Side-chain edits in a minibinder against ribosomal protein S6

The target is ribosomal protein S6 from Wallemia.

Target sequence: MSYDAISIIACFFQGQIKMPLYNILCVAAHYPEIAPIRELLKTTTQIINNGGGLIKNVDYWGTQTLPNKMIRHQQIYDKGDYVHMSFLASPPLLKNVNNLLKLDPRVIRWQTTKEKM

Starting binder sequence: MRLVMLVDEGDAERMRRDLRYIVRFFRRNGVNVEFREEGDFMILDFDPELERLMRVFEELEREVNQ

Folding the sequences together gives this model.
């Protein structure tokens, strides 16, 4: 039996009791290939897991035309790729995730909400 | 309750084997657990009753540590 699988599940059950649940809705720049979006998800997941957090859900909703044009990093966007994540994390870990998304040129906007505990 | 795991290709077969063993253990103990894969993600869906899940998981941990 792999220690990694048991350890991950043990942390998951303990996290249900100890850690706040957060939701992030992220609007990413649309690319011709899926690889940039996959890398964004992988990087974000890795930061969350390395900080002791655990992913509860990842939804990729695809490309949508933005209801209003958005400006980010001095570029104008009229469409974006919508990604939703929910995860258990400490508040300091959430701060690190927000910093990651703030600096990532692939991210147009994001919004974090906390669920009741 | 859902757990979503990102699993590297090098670990995928080992993780899959171990997760299937874990799912069978829960099911043998009367707990509904579903396992599936989507791309690079491996997903477990647990029955929402946390106390029961934790008791069965403690039994699993004891068996694995023998």
């Amino acid at each position: 039996m792999s220690y990694d699988a048991i350890s991950i599940i043990a942390c998951f059950f303990q996290g249900q009791i100890k850690m706040p649940l957060y939701n992030i809705l992220c609007v990413a720049a649309h690319y011709p290939e899926i690889a940039p979006i996959r890398e964004l998800l992988k990087t974000t997941t890795q930061i969350i897991n390395n900080g002791g957090g655990l992913i509860k859900n990842v939804d990729y909703w695809g490309t949508q035309t933005l209801p209003n044009k958005m400006i980010r990093h001095q570029q104008i966007y009229d469409k974006g790729d919508y990604v939703h994540m929910s995860f258990l994390a400490s508040p300091p870990l959430l701060k690190n995730v927000n910093n990651l998304l703030k600096l990532d040129p692939r991210v147009i906007r994001w919004q974090t909400t906390k669920e009741k505990m | 309750m859902r757990l979503v795991m990102l699993v590297d290709e090098g670990d995928a077969e080992r993780m899959r084997r171990d997760l299937r063993y874990i799912v069978r253990f829960f099911r043998r103990n009367g707990v509904n657990v579903e396992f599936r894969e989507e791309g690079d993600f491996m997903i477990l869906d647990f029955d929402p009753e946390l106390e029961r899940l934790m008791r069965v998981f403690e039994e699993l941990e004891r068996e694995v540590n023998q």

All structures and outcomes described here are predictions from a model, and none has been checked by experiment.

Round 1 puts aspartate in place of the binder's Glu38, and the modelled interaction gets stronger. The glutamate, on the binder's second strand, has no steady contact with the target, while the shorter aspartate just grazes the target's Arg38. Their opposite charges may help, although so marginal a contact is a thin explanation. Asp38 is carried forward.

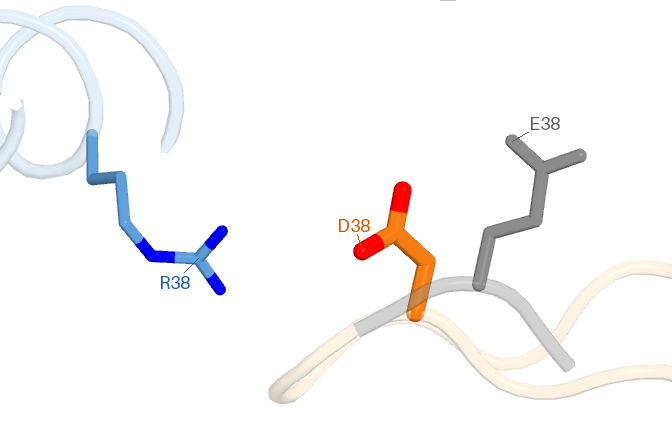
Aspartate in place of Glu38 near the target's Arg38, with the old side chain in gray, the new one in orange and the target in blue. Only one of the repeated predictions is pictured each time, with dashes for its possible hydrogen bonds; a bond that most other predictions lack is treated as absent in the text.

In round 2, glutamate in place of Asp8 is predicted to improve binding over the best design so far. The edit lengthens a side chain in a binder loop by one carbon and preserves its negative charge. Neither residue makes a lasting contact with the target, so the contacts do not explain the gain. Glu8 is kept.

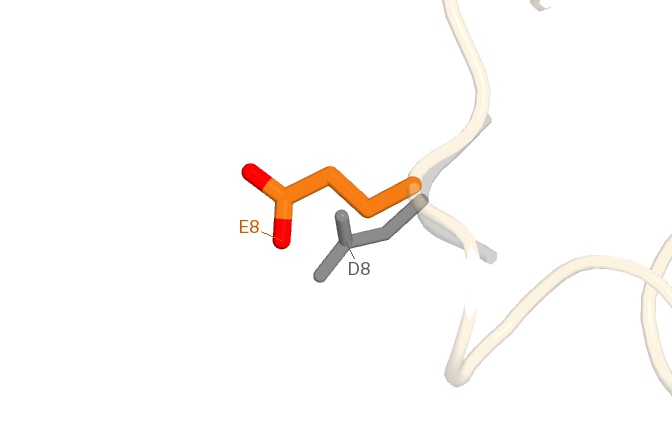
Glutamate in place of Asp8, with no target residue close enough to be drawn.

Round 3 tries glutamine in place of Phe57, which is far inferior by the score. From the binder's second helix, the phenylalanine ring lies against a hydrophobic helical face formed by the target's Ile6, Ile9, Ala10 and Phe13. With glutamine, the model cannot place the binder reliably. A flexible, polar amide is probably a poor substitute for a flat ring on this surface, and the edit is dropped.

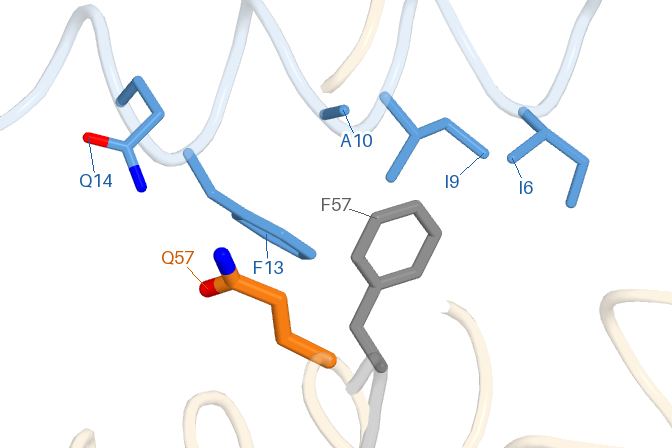
Glutamine in place of Phe57, laid onto the earlier design's pose beside the target's Ile6, Ile9, Ala10, Phe13 and Gln14.

With isoleucine in place of Met5 in round 4, the modelled interaction gets weaker. Both side chains reach from the binder's first strand to the target's Ile8, and the variant even adds packing between the binder's Arg2 and the target's Asn57. Isoleucine branches close to the backbone and may fit less easily than flexible methionine, but the contacts themselves show no cause for the decline. The best design so far is unchanged.

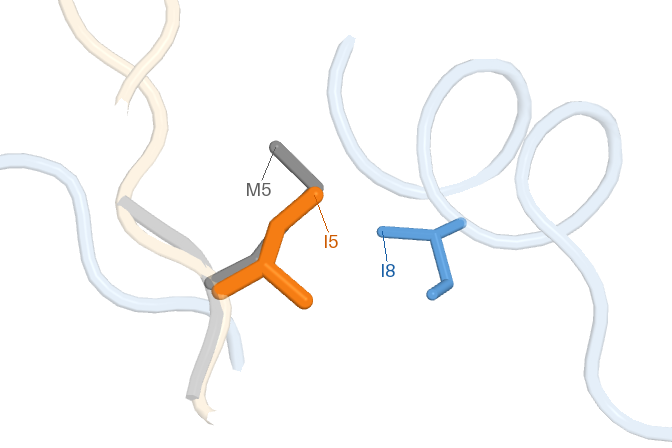
Isoleucine in place of Met5, next to the target's Ile8.

Round 5 combines proline in place of Val4 with threonine in place of Asp18, and the pair is predicted to impair binding severely. Val4, on the binder's first strand, rests against the target's Ile55 and shares a backbone hydrogen bond with it, joining a strand from each protein. Asp18, on the binder's first helix, only brushes the target's Met1 and Ala5. The variant has no dependable bound arrangement. Proline lacks a backbone amide hydrogen and tends to disrupt strand pairing, which makes it a plausible cause, but neither edit is tested alone. Both are discarded.

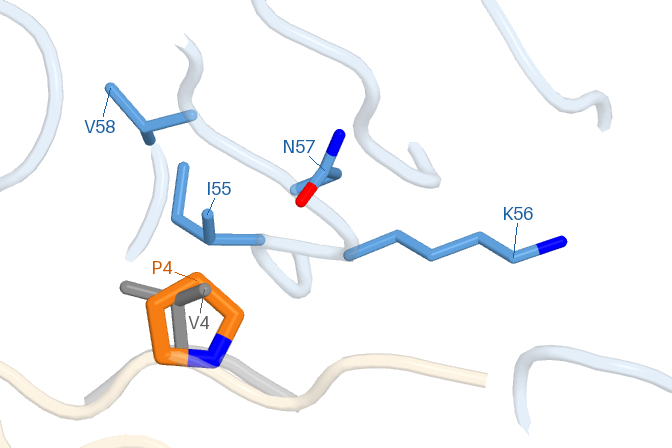
Proline in place of Val4, alongside the target's Ile55, Lys56, Asn57 and Val58.

Asparagine in place of Asp40, in round 6, makes the modelled interaction much weaker. The aspartate sits in a binder loop, where it lies against the target's Lys42 and forms a salt bridge with it. Asparagine has nearly the same shape but no charge, and with it the binder's position on the target becomes uncertain. This suggests that the negative charge is what matters here. Asp40 stays.

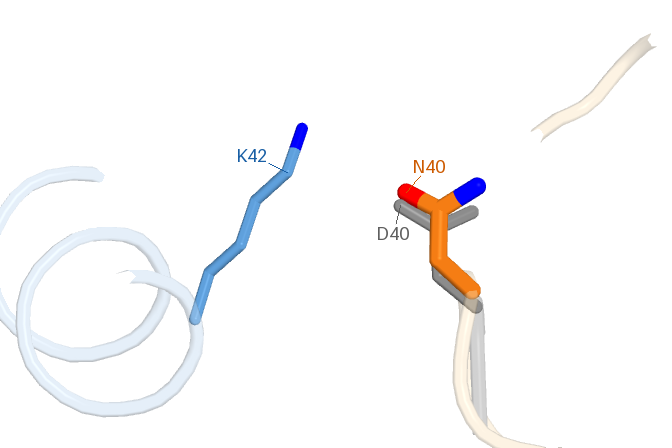
Asparagine in place of Asp40, with the target's Lys42.

Round 7 brings alanine in place of Pro48 and is predicted to boost binding greatly. This binder loop position has no steady target contact before or after. Elsewhere, the binder's Asp40 loses its packing against the target's Lys42 but keeps the salt bridge. The contacts do not account for so large a gain, though removing proline's rigid ring might let the loop settle more comfortably. Ala48 joins Asp38 and Glu8 in the best design so far.

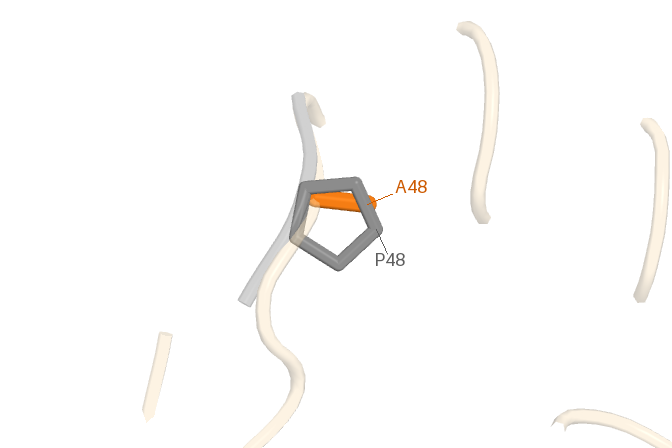
Alanine in place of Pro48, with no target residue near enough to appear.

In round 8, glutamine in place of Leu6 is far inferior by the score. The leucine, on the binder's first strand, nestles against Lys42, Thr45 and Gln46 of a target helix, whereas the glutamine variant yields no trustworthy complex. Those target residues are polar, but their side chains also offer carbon surfaces, which leucine probably covers better than an amide can. Leu6 is retained.

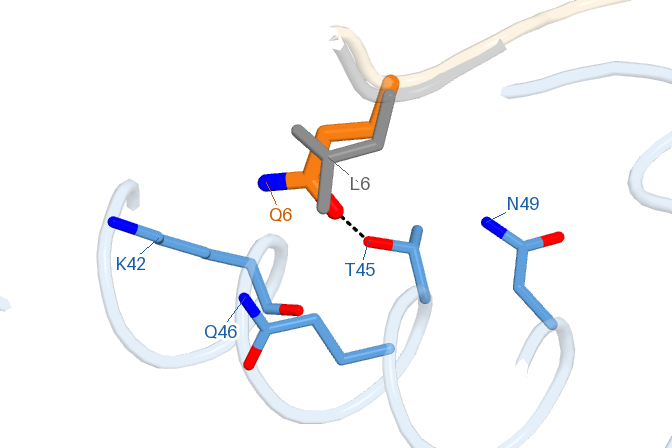
Glutamine in place of Leu6, facing the target's Lys42, Thr45, Gln46 and Asn49.

Round 9 tests glutamate in place of Asp40, and predicted binding stays about the same. The longer side chain preserves the salt bridge from the binder's loop to the target's Lys42 and adds some packing against that lysine. Read alongside round 6, this implies that the position needs a negative charge and tolerates either length. With nothing clearly gained, the design keeps Asp40.

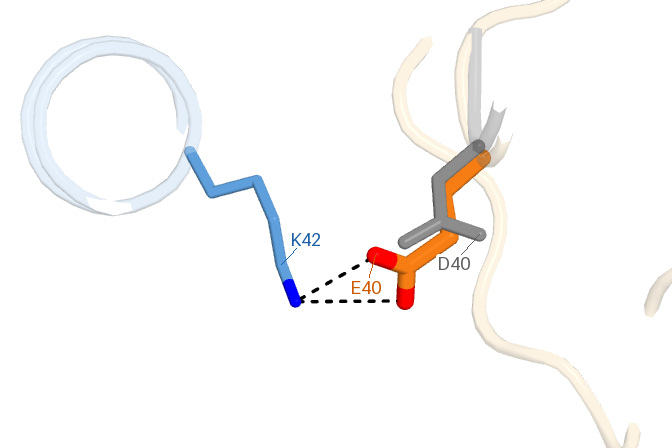
Glutamate in place of Asp40, with the target's Lys42.

Round 10 pairs isoleucine in place of Met5 with histidine in place of Phe57, and the modelled interaction gets stronger. The binder's Ile5 meets the target's Ile8, as methionine does. Its His57 maintains the ring contacts with the target's Ile6, Ile9, Ala10 and Phe13 and adds a hydrogen bond to the backbone of Ile6. Other contacts shift too: the binder's Met1 reaches the target's Phe13, the binder's Phe46 reaches the target's Ile9, and the binder's Val64 takes over from Leu60 against the target's Ile6.

Histidine and glutamine are both polar, so the contrast with round 3 suggests that a flat ring matters at position 57. Isoleucine alone is unfavorable in round 4, but that is on an earlier design, and histidine is never tried alone. The gain therefore belongs to the pair, and both edits are carried forward.

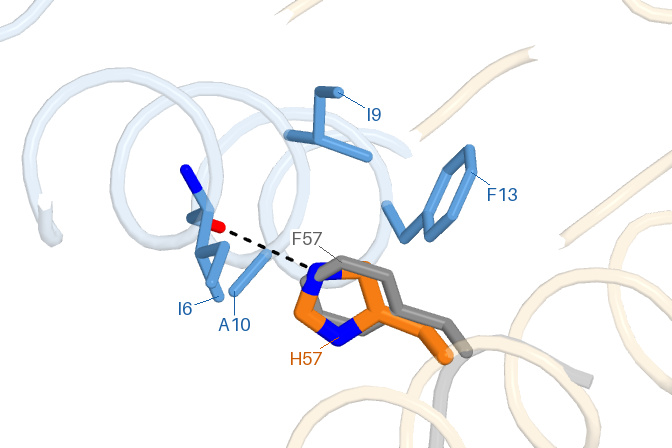
Histidine in place of Phe57, among the target's Ile6, Ile9, Ala10 and Phe13.

Phenylalanine in place of Leu3, the edit of round 11, is predicted to diminish binding. Leucine on the binder's first strand touches the target's Ile9 and Phe12, while the larger ring leaves Ile9 and lies against Phe12, Phe13 and Gln16. The binder's Met1 loses its hold on the target's Phe12 and Phe13, and the binder's Ile22 parts from the target's Ile9. New contacts from the binder's Ile5 and Met15, to the target's Phe12 and Ile8 respectively, apparently do not compensate. The ring seems to displace neighbors that already fit well, and Leu3 stays.

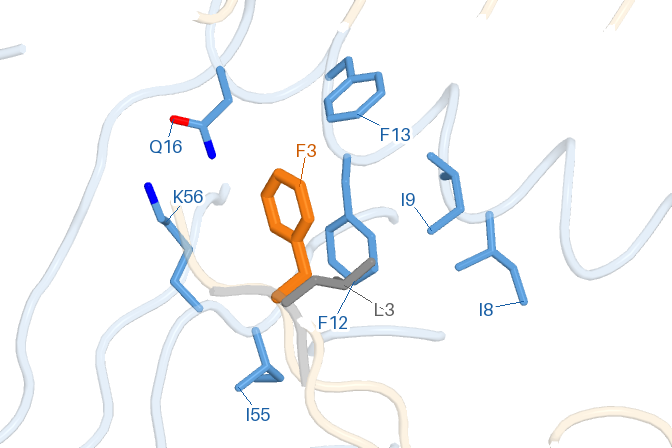
Phenylalanine in place of Leu3, with target residues including Ile8, Ile9, Phe12, Phe13 and Gln16.

In round 12, proline in place of Arg2 leaves the modelled interaction essentially unchanged. The binder gives up a hydrogen bond to the target's Asn57, and the proline ring leans on the target's Lys56 instead. One contact may offset the other, and proline is probably easier to accommodate at the start of the strand than where the backbone pairs with the target. The edit is not adopted.

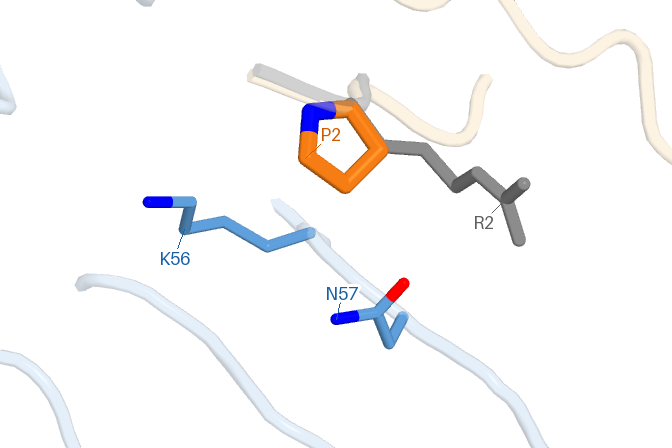
Proline in place of Arg2, beside the target's Lys56 and Asn57.

Round 13 puts valine in place of Leu50, and the result is inferior by the score. From the binder's second helix, leucine spans the target's Phe13, Gln16 and Ile17. The shorter valine no longer reaches Ile17, and the binder's Phe46 also loses touch with the target's Ile9. Reduced reach is a likely cause, perhaps compounded by valine's lower preference for helices. The design keeps Leu50.

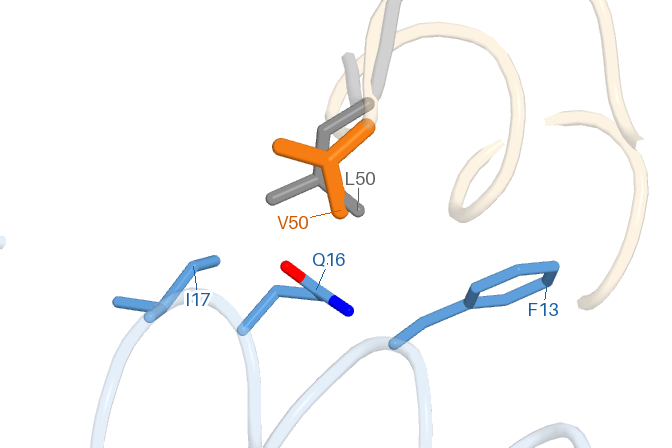
Valine in place of Leu50, opposite the target's Phe13, Gln16 and Ile17.

Arginine in place of Glu61 makes no appreciable difference to predicted binding in round 14. The glutamate, on the binder's second helix, only skims the target's Ile6 and Ala10, and arginine skims Ala10 alone. Even a charge reversal seems to matter little at a fringe position with no charged target partner. Glu61 remains.

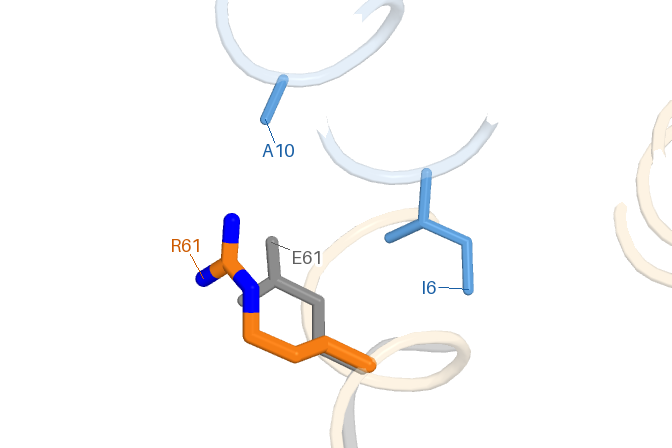
Arginine in place of Glu61, near the target's Ile6 and Ala10.

Round 15 tries asparagine in place of Arg14, which is about level by the score with the best design so far. Arginine, on the binder's first helix, makes a hydrogen bond to the target's Ser2 and a salt bridge with the target's Asp4. Asparagine has no steady target contact, so the contacts alone would suggest a loss. These polar links may be worth little in competition with water, a reminder that salt bridges differ in value. Arg14 is left as it is.

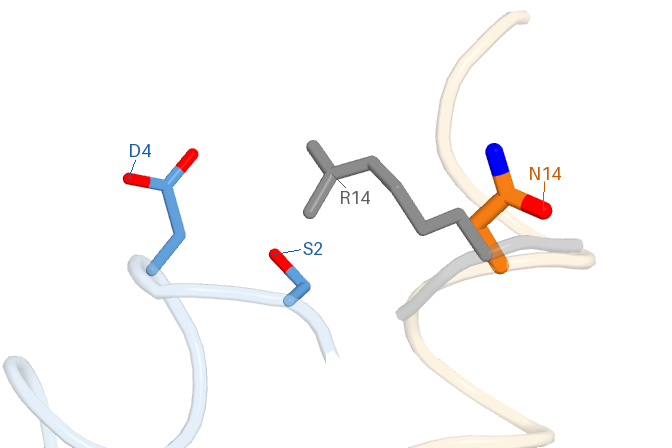
Asparagine in place of Arg14, with the target's Ser2 and Asp4.

With phenylalanine in place of Leu53 in round 16, the modelled interaction gets far weaker. Leucine on the binder's second helix sits against the target's Phe13, and after the edit the model finds no convincing way to seat the binder. Several other binder side chains already surround Phe13, so there may be no room for another rigid ring. The edit is set aside.

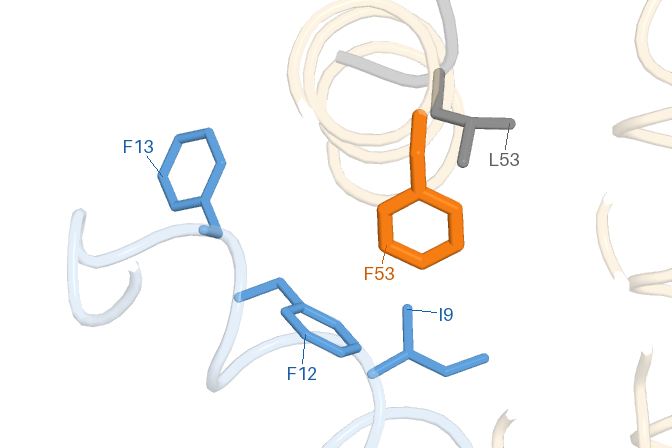
Phenylalanine in place of Leu53, near the target's Ile9, Phe12 and Phe13.

In round 17, phenylalanine in place of Leu50 is predicted to diminish binding sharply. The ring touches the same target residues as leucine, namely Phe13, Gln16 and Ile17, while the binder's Phe46 loses contact with the target's Ile9. That small change hardly explains the size of the drop, and crowding may contribute. Since the smaller valine also does worse, this helix position appears to suit leucine's size and shape. Leu50 stays.

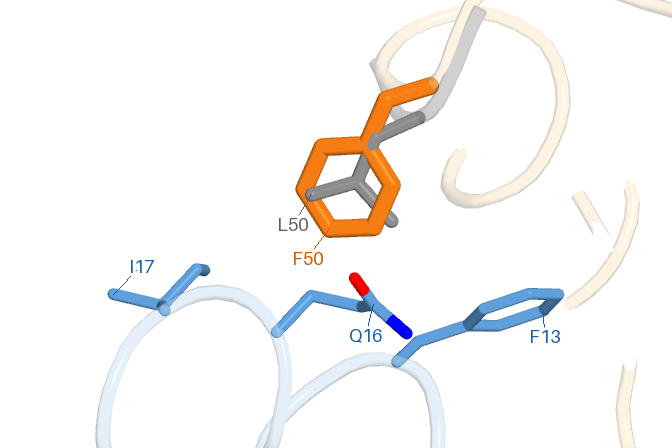
Phenylalanine in place of Leu50, opposite the target's Phe13, Gln16 and Ile17.

The best design overall is the one from round 10, which is far superior to the start by the score. It has isoleucine in place of Met5, glutamate in place of Asp8, aspartate in place of Glu38, alanine in place of Pro48 and histidine in place of Phe57.

Its sequence is: MRLVILVEEGDAERMRRDLRYIVRFFRRNGVNVEFREDGDFMILDFDAELERLMRVHEELEREVNQ

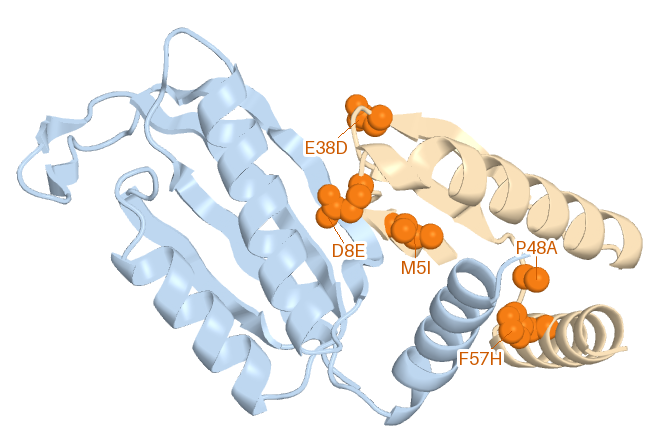
The whole final complex, with the target in pale blue, the binder in pale orange and the side chains that differ from the start as orange spheres.

The predictions favor a binder that covers the target's hydrophobic helical face, from Ile6 to Ile17, with closely fitted side chains. On the binder, that means leucine at positions 3, 50 and 53 and a flat ring at 57, with His57 alongside Ile5 the best combination tried. They also favor a first strand that pairs with the target's Ile55 through Val4, a hydrophobic Leu6 against the target's Lys42, Thr45 and Gln46, and an acidic residue at binder position 40 facing Lys42. The binder's Ala48, Glu8 and Asp38 are preferred for reasons the contacts leave unclear, while its positions 2, 14 and 61 tolerate the edits tried.

The binder edits to avoid, by these predictions, are phenylalanine at 3, 50 or 53, a shorter side chain at 50, glutamine at 6 or 57, and loss of the charge at 40. Proline at 4 also deserves caution, although it is tested only together with another edit.